Student: The target is an AraC family transcriptional regulator from Cyanophyceae, perhaps one domain of it. Its sequence: MKNTWQKILQLLIWQMLFISQFHFACTFKITTGKSLHCYLTQRRIKRAKVLLSVTQFAIAEVAYRIGFYNQSHFTAQFRKLTGVTPKQYRECL
The baseline is a nanobody, its residues counted straight along the chain: QVKLEESGGGSVQTGGSLRLTCAASGRTEGIPVMGWFRQAPGKEREFVSGIDVDDGGTGYADSVKGRFTISRDNAKNTVDLQMNSLKPEDTAIYYCAALFVFYYPDGERIPLYWGQGTQVTVSS

The two are predicted to dock like this:
């Protein structure tokens, strides 16, 4: 299994070369053994949990900083992947 | 948005060293990767080095392995490129780059953001 820097190197190279996200996703999986979507999903939740625990940003601001389309999308995805809303997660800390 | 500012460029002789710094500001929490590209006169922009801002994993182009070291400072939100044993062929404009990830209901978008570049000149 290639390490994290191989995944990151491939992201940078493919983005610079203007290769479609489909080509990139296929190449990423072949090179690293994991789907790009799975990798990014794990990262989005990890980063969200960090901001929820170490900052006082409003939930909308957390969504914005992580790169979600809006708060509703963030809340839906966070709940889908963790079982609780971002607000509930923060309140249990 | 993300803003990237490079510094540390300049002129050195063959065998010399330089340290480039890229400072990121704005929505930096959405950046999984930062790195460096370079463009020599008459050539296409090429990858130099990259770093995963979470776990510190690094990658290098073959032409710079063993001579360049990328590192990050989490507190300052900066990424550095230490360039040692410089050669005339390292002469280029060096650009900081960052990948951002946007999450839409129909999928991810992974744009690449660029700094304005800093000149590195290595003379004989």
């Amino acid at each position: 299994m290639k390490n994290t820097w191989q995944k990151i190197l491939q992201l940078l190279i493919w983005q610079m070369l203007f290769i479609s996200q489909f080509h990139f996703a296929c190449t990423f999986k072949i090179t690293t053994g994991k789907s790009l979507h799975c990798y990014l999903t794990q990262r989005r939740i990890k980063r969200a949990k960090v901001l929820l625990s170490v900052t006082q940003f409003a939930i909308a601001e957390v969504a914005y900083r992580i790169g979600f389309y809006n708060q509703s999308h963030f809340t839906a995805q966070f709940r889908k992947l963790t079982g609780v809303t971002p607000k509930q997660y923060r309140e249990c800390l | 948005q993300v803003k990237l500012e490079e510094s540390g460029g300049g002129s050195v002789q063959t065998g010399g060293s330089l340290r480039l710094t890229c400072a990121a500001s704005g929505r930096t929490e959405g950046i999984p990767v930062m790195g460096w590209f370079r463009q020599a006169p008459g050539k296409e922009r090429e990858f130099v080095s990259g770093i995963d801002v979470d776990d510190g994993g690094t990658g290098y182009a073959d032409s710079v392995k063993g001579r360049f070291t990328i590192s990050r400072d989490n507190a300052k939100n900066t990424v550095d490129l230490q360039m040692n044993s410089l050669k005339p062929e390292d002469t280029a404009i060096y650009y900081c780059a960052a990948l951002f990830v946007f999450y839409y209901p129909d999928g991810e978008r992974i744009p690449l953001y660029w700094g304005q570049g800093t000149q590195v000149t290595v003379s004989s």
Structures and outcomes here are all computed predictions; no assay has measured binding. Would ordering L to Y at position 99 together with Y to H at position 103 give me a better binder than I have now?

Tutor: No, a worse binder is predicted. Both positions are in CDR3. In the baseline, the binder's L99 rests on L11 and L12 of a target helix, while Y103 touches R44, G67 and F68 and makes backbone hydrogen bonds to G67, Y69 and H73. The mutant has no pose reliable enough to read, so its contacts can't explain the drop, nor can the two mutations be separated. The baseline stays.

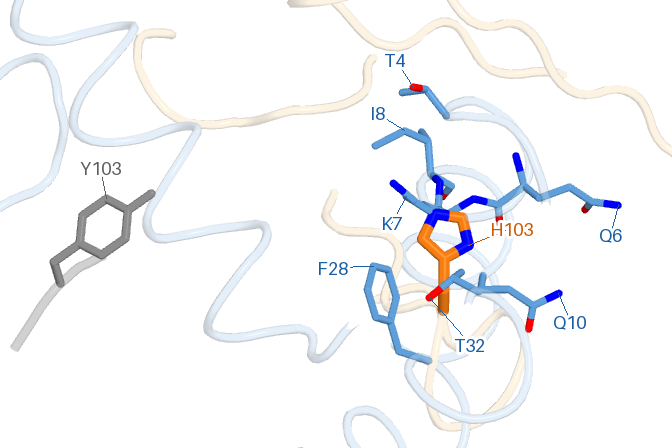
Y to H at position 103, laid onto the earlier design's pose, with the old side chain gray, the new one orange and target residues, including K7 and F28, blue. These views use one predicted model apiece and draw its polar contacts as dashes; the text follows the consensus of the predictions, so the two can differ.

Student: Assume D to Y at position 54 were introduced. Is binding to the target predicted to drop?

Tutor: Yes, it's predicted to drop. D54, in CDR2, forms salt bridges with the target's R43 and R47. Tyrosine has no negative charge to offer them, which probably matters, though the mutant's own pose is too uncertain to show what replaces those bridges. This mutation came alone, so the loss belongs to it. We keep D54.

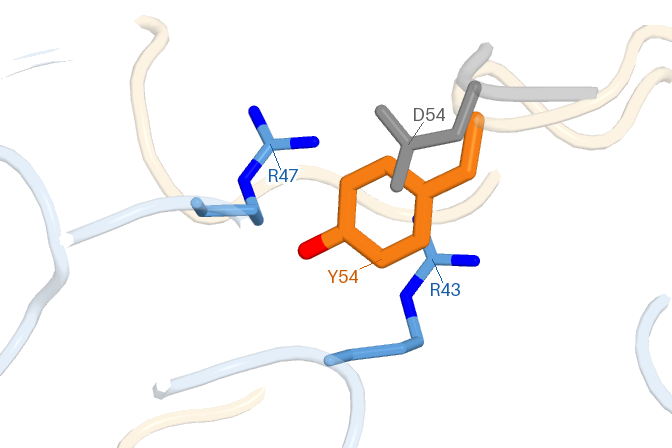
D to Y at position 54, laid onto the earlier design's pose, beside target residues R43 and R47.

Student: Would one anticipate the L to D variant at position 99 to bind the target less well than the baseline?

Tutor: Yes, the predicted binding is much weaker. L99 sits against the target's L11 and L12, both greasy. Aspartate is charged and would likely pay a price for being buried there. Again no dependable pose emerges, so that is inference from the old contacts. L99 stays.

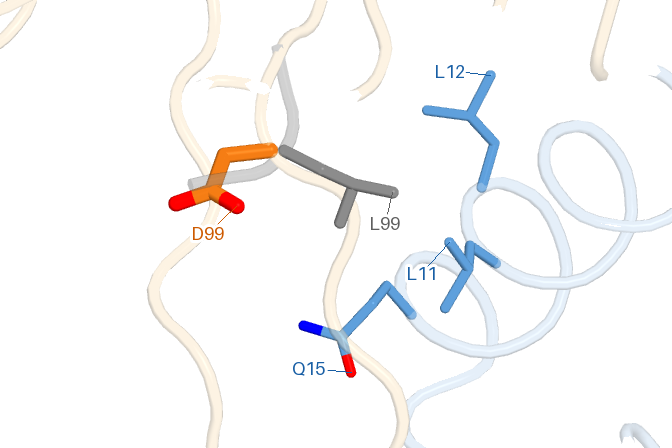
L to D at position 99, laid onto the earlier design's pose, near target residues L11, L12 and Q15.

Student: If we swap in G to A at position 30, in CDR1, and Y to L at position 103, does the binder hold onto the target any differently?

Tutor: Yes, it's predicted to hold on better. A30 keeps the backbone pairing with the target's R65 that G30 had. L103 gives up the backbone hydrogen bond to H73 but keeps those to G67 and Y69, and its side chain now touches L40, T41, R44 and F68. A greasy leucine plausibly suits L40 and F68, but the mutations came together, so neither earns sole credit. Both are carried forward into the new baseline.

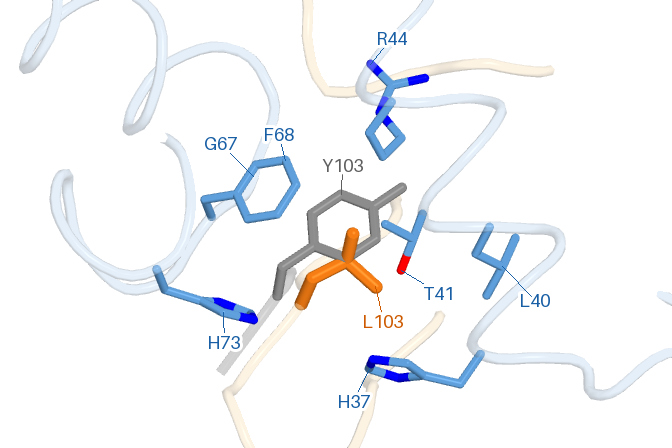
Y to L at position 103, among target residues L40, T41, R44 and F68.

Student: Does P to L at position 32, with L to T at position 112, impair binding of this binder to the target?

Tutor: No, the prediction is improved binding. In CDR1, P32 was only grazing R43 and R44; L32 lies against R43 and regains a backbone hydrogen bond to it. At the end of CDR3, residue 112 shifts its contact from Q15 to M16. Nearby, L99 now reaches M16 as well as L12. The fuller contact at 32 may help, but the pair can't be split. Both mutations join the baseline.

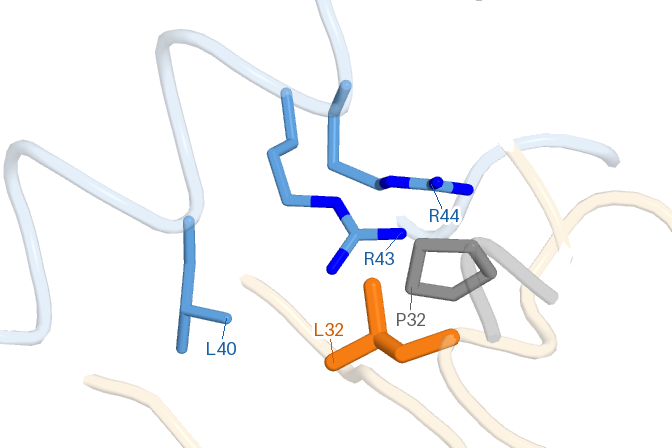
P to L at position 32, near target residues L40, R43 and R44.

Student: Any binding benefit from T to K at position 112?

Tutor: No benefit and no harm, by the prediction. T112 touches the target's M16. K112 keeps that contact, and its side chain adds a hydrogen bond to the backbone of Q15. One extra polar contact here evidently doesn't shift the ranking, perhaps because the site is undemanding. The baseline keeps T112.

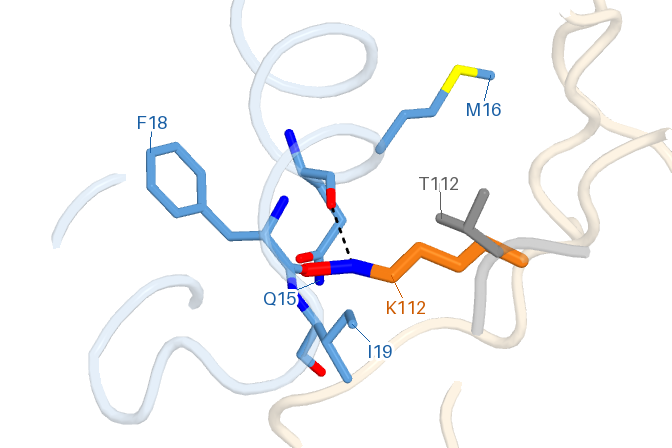
T to K at position 112, with target residues Q15 and M16 among those drawn.

Student: Would ordering L to I at position 32 and T to N at position 112 give me a better binder than I have now?

Tutor: No, an equivalent binder is predicted. I32 keeps both its contact with R43 and the backbone hydrogen bond to it, and adds a touch on L12. N112 still meets M16 and gains a side-chain hydrogen bond to that residue's backbone. Elsewhere, the binder's I110 loses L40. Isoleucine is about as large and greasy as leucine, so a level result is unsurprising. Neither mutation is adopted.

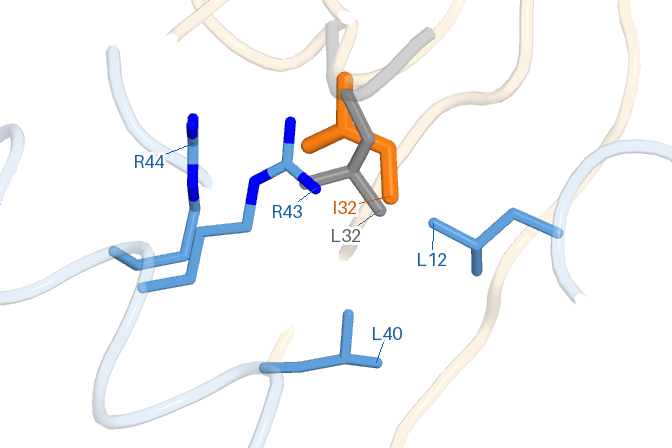
L to I at position 32, near target residues L12, L40, R43 and R44.

Student: Assume L to F at position 103 and Y to V at position 104 were introduced. Is binding to the target predicted to drop?

Tutor: No, it's predicted to stay level. F103 keeps L103's contacts and spreads onto T41, H37 and H73. Next door, V104 is smaller and all but loses Y104's contact with Y69. A gain and a loss may be cancelling out, though the paired mutant can't prove it. The baseline is unchanged.

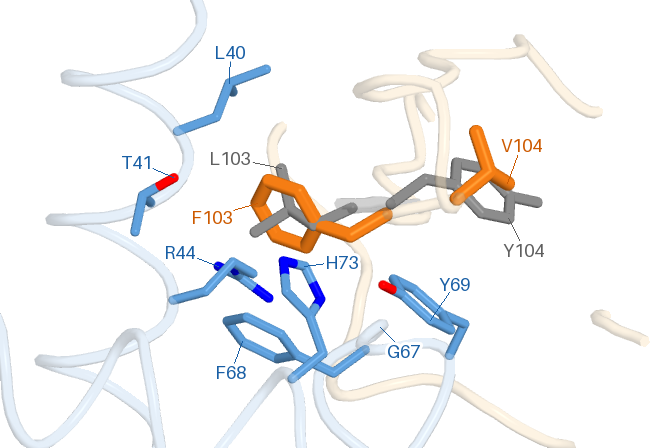
L to F at position 103 and Y to V at position 104, near target residues L40, F68, Y69 and H73.

Student: Would one anticipate the F to I variant at position 102 to bind the target less well than the baseline?

Tutor: No; better binding is predicted. The contacts don't say why. This CDR3 residue grazes the target's G67 both before and after, and the one listed change is a loss, I110 letting go of L40. The mutation was made alone, so the predicted gain is its own, but the cause stays open. I102 enters the baseline.

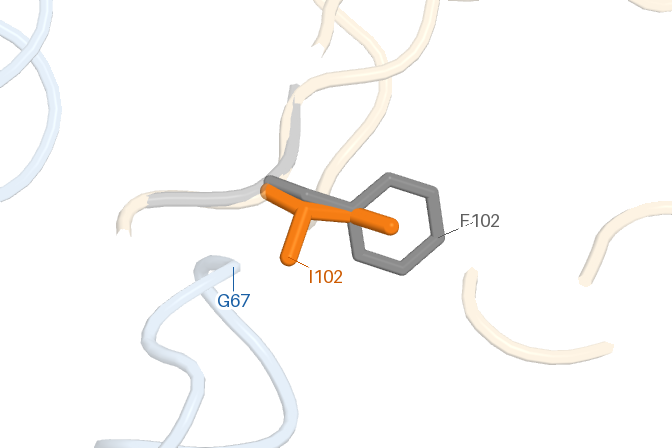
F to I at position 102, beside target residue G67.

Student: If we swap in D to Y at position 54 again, now with T to F at position 58, does the binder hold onto the target any differently?

Tutor: Yes, it's predicted to lose hold badly. In the current baseline D54 forms salt bridges with R43 and R44. Y54 only lies against R47, and L32 loses its contacts with R43. F58, also in CDR2, merely brushes W5 and L9. The missing negative charge is a likely contributor, in line with the earlier D54 mutant, but F58's share is unknown. Both mutations are dropped.

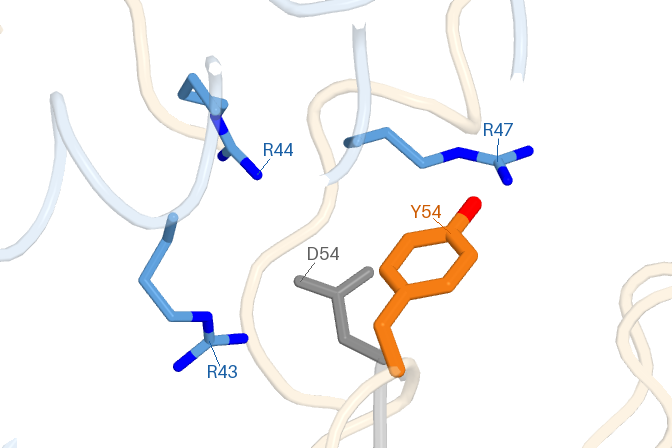
D to Y at position 54, near target residues R43, R44 and R47.

Student: Does D to Y at position 54 with Y to V at position 104 impair binding of this binder to the target?

Tutor: Yes, binding is predicted to be severely impaired. Y54 does find contacts this time, touching L40 and R43 and hydrogen bonding to R44, but the salt bridges to R43 and R44 are gone. V104 still touches Y69 and keeps the backbone hydrogen bond to H73. In CDR1, E29 trades its salt bridge with R65 for one with R47, and A30 loses its pairing with R65. Losing D54's charge probably hurts, though the mutations remain confounded. The baseline stands.

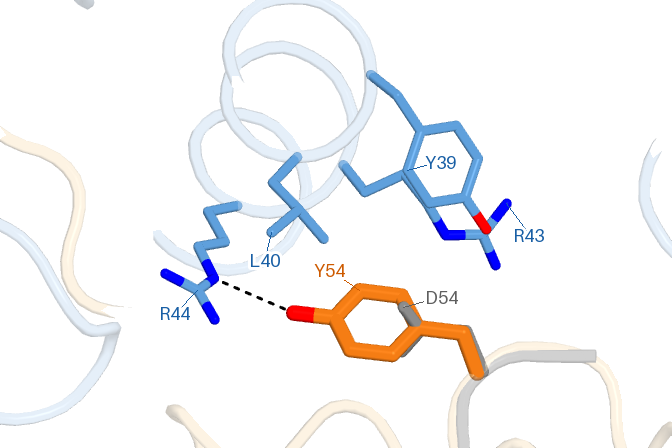
D to Y at position 54, with the old binder laid onto the new pose, near target residues Y39, L40, R43 and R44.

Student: Any binding benefit from Y to R at position 104?

Tutor: None predicted, and no harm either. R104 still lies on Y69 and keeps the backbone hydrogen bond to H73, just as Y104 does. That bond comes from the backbone, so it needn't depend on the side chain. Small losses at L103 and G107 leave the ranking level. Y104 remains.

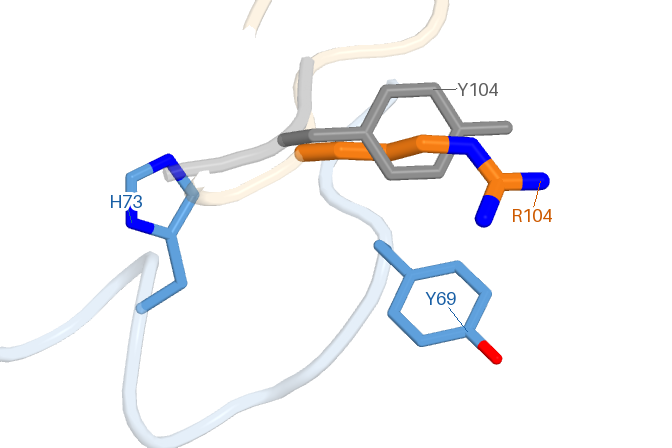
Y to R at position 104, beside target residues Y69 and H73.

Student: Would ordering D to N at position 55 and I to T at position 110 give me a better binder than I have now?

Tutor: No, an equivalent one is predicted. In CDR2, D55 just grazes W5, while N55 makes fuller contact. In CDR3, I110 lies against Q15, Q21 and F24; T110 gives up that packing for hydrogen bonds to Q15 and Q21, keeping the backbone bond to Q21. Polar threonine can plausibly satisfy those glutamines as isoleucine's bulk did. Neither mutation is taken up.

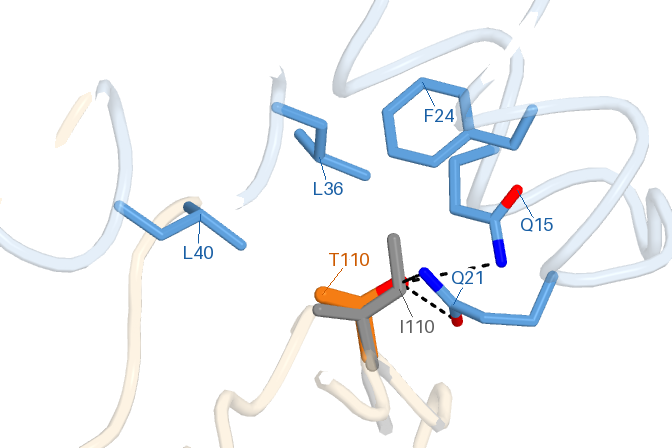
I to T at position 110, near target residues Q15, Q21 and F24.

Student: Assume L to S at position 99 and R to N at position 109 were introduced. Is binding to the target predicted to drop?

Tutor: Yes, it's predicted to drop. L99 touches L12 and M16; S99 keeps only M16. Serine is small and polar, so it probably fills this greasy spot poorly. Position 109 skims Q21 either way, which makes it a less obvious culprit, though not an excluded one. The baseline keeps L99 and R109.

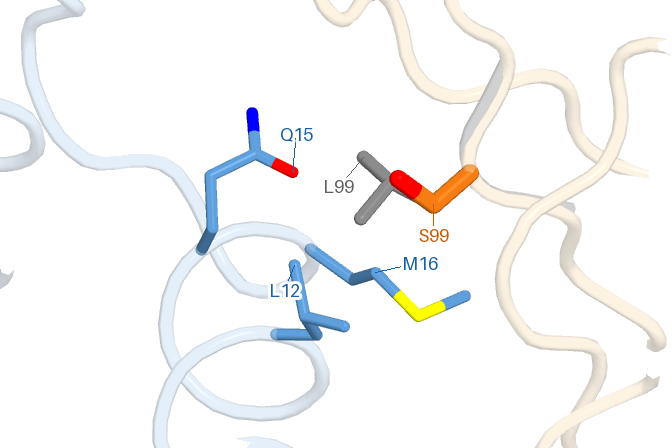
L to S at position 99, near target residues L12, Q15 and M16.

Student: Would one anticipate the variant with L to E at position 32 and I to S at position 102 to bind the target less well than the baseline?

Tutor: Yes, the predicted binding is far weaker, even though E32 gains salt bridges with R43, R44 and R47. It also loses L32's backbone hydrogen bond to R43, and D54 loses its bridge to R44. Perhaps two acids are competing for the same arginines. S102 still only grazes G67, and its share can't be told apart. Neither mutation is kept.

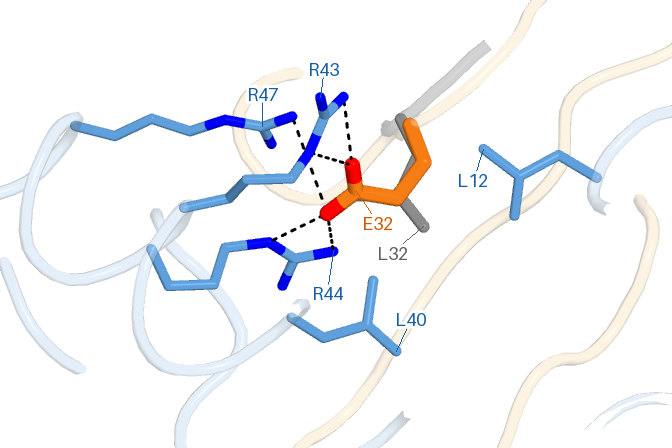
L to E at position 32, near target residues R43, R44 and R47.

Student: If we swap in R to Y at position 27 and D to Y at position 52, does the binder hold onto the target any differently?

Tutor: Yes, it's predicted to lose much of its hold. R27, in CDR1, makes side-chain hydrogen bonds to the backbones of Y64 and F68; Y27 keeps contact with Y64 but loses both bonds. In CDR2, D52 has a salt bridge with R43, which Y52 swaps for a hydrogen bond to Y39 and contact with L9. Lost charge pairing is a plausible reason, but the blame can't be divided. The baseline stays as it was.

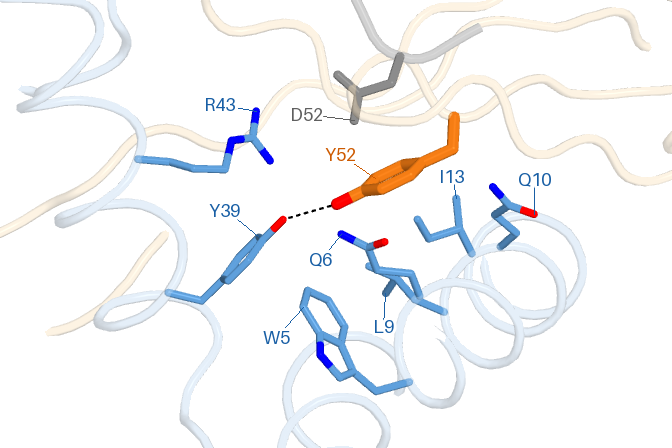
D to Y at position 52, with target residues L9, Y39 and R43 among those drawn.

Student: So which design comes out on top?

Tutor: The baseline set by F to I at position 102. It carries G30A, P32L, F102I, Y103L and L112T, and is predicted to bind far better than the start: QVKLEESGGGSVQTGGSLRLTCAASGRTEAILVMGWFRQAPGKEREFVSGIDVDDGGTGYADSVKGRFTISRDNAKNTVDLQMNSLKPEDTAIYYCAALFVILYPDGERIPTYWGQGTQVTVSS

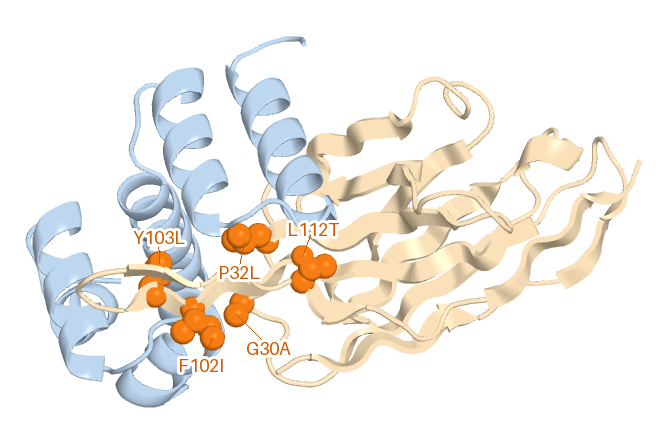
The whole final complex, target pale blue and binder pale orange, with side chains that differ from the start as orange spheres.

Student: What does this target want from a binder?

Tutor: The predictions favor acids facing the arginine patch of R43, R44 and R47. D54 is the clearest case: tyrosine there ranks worse alone and far worse in both pairings. D52 probably belongs with it, though it was only changed alongside R27. More acid isn't automatically better, as the mutant with E32 shows; leucine or isoleucine looks safer at 32.

They also favor a greasy side chain at 99, against L12 and M16. Aspartate alone is strongly disfavored, and serine and tyrosine appear only in losing pairs. At 103, leucine or phenylalanine suits the surface around L40 and F68, while histidine is doubtful, having been tried only with a change at 99.

Position 102 favors isoleucine over phenylalanine for reasons the contacts don't reveal. Positions 104, 110 and 112 look tolerant, so they are better places for variation. Above all, avoid trading D54's charge for an aromatic ring, or putting a charge where L99 sits.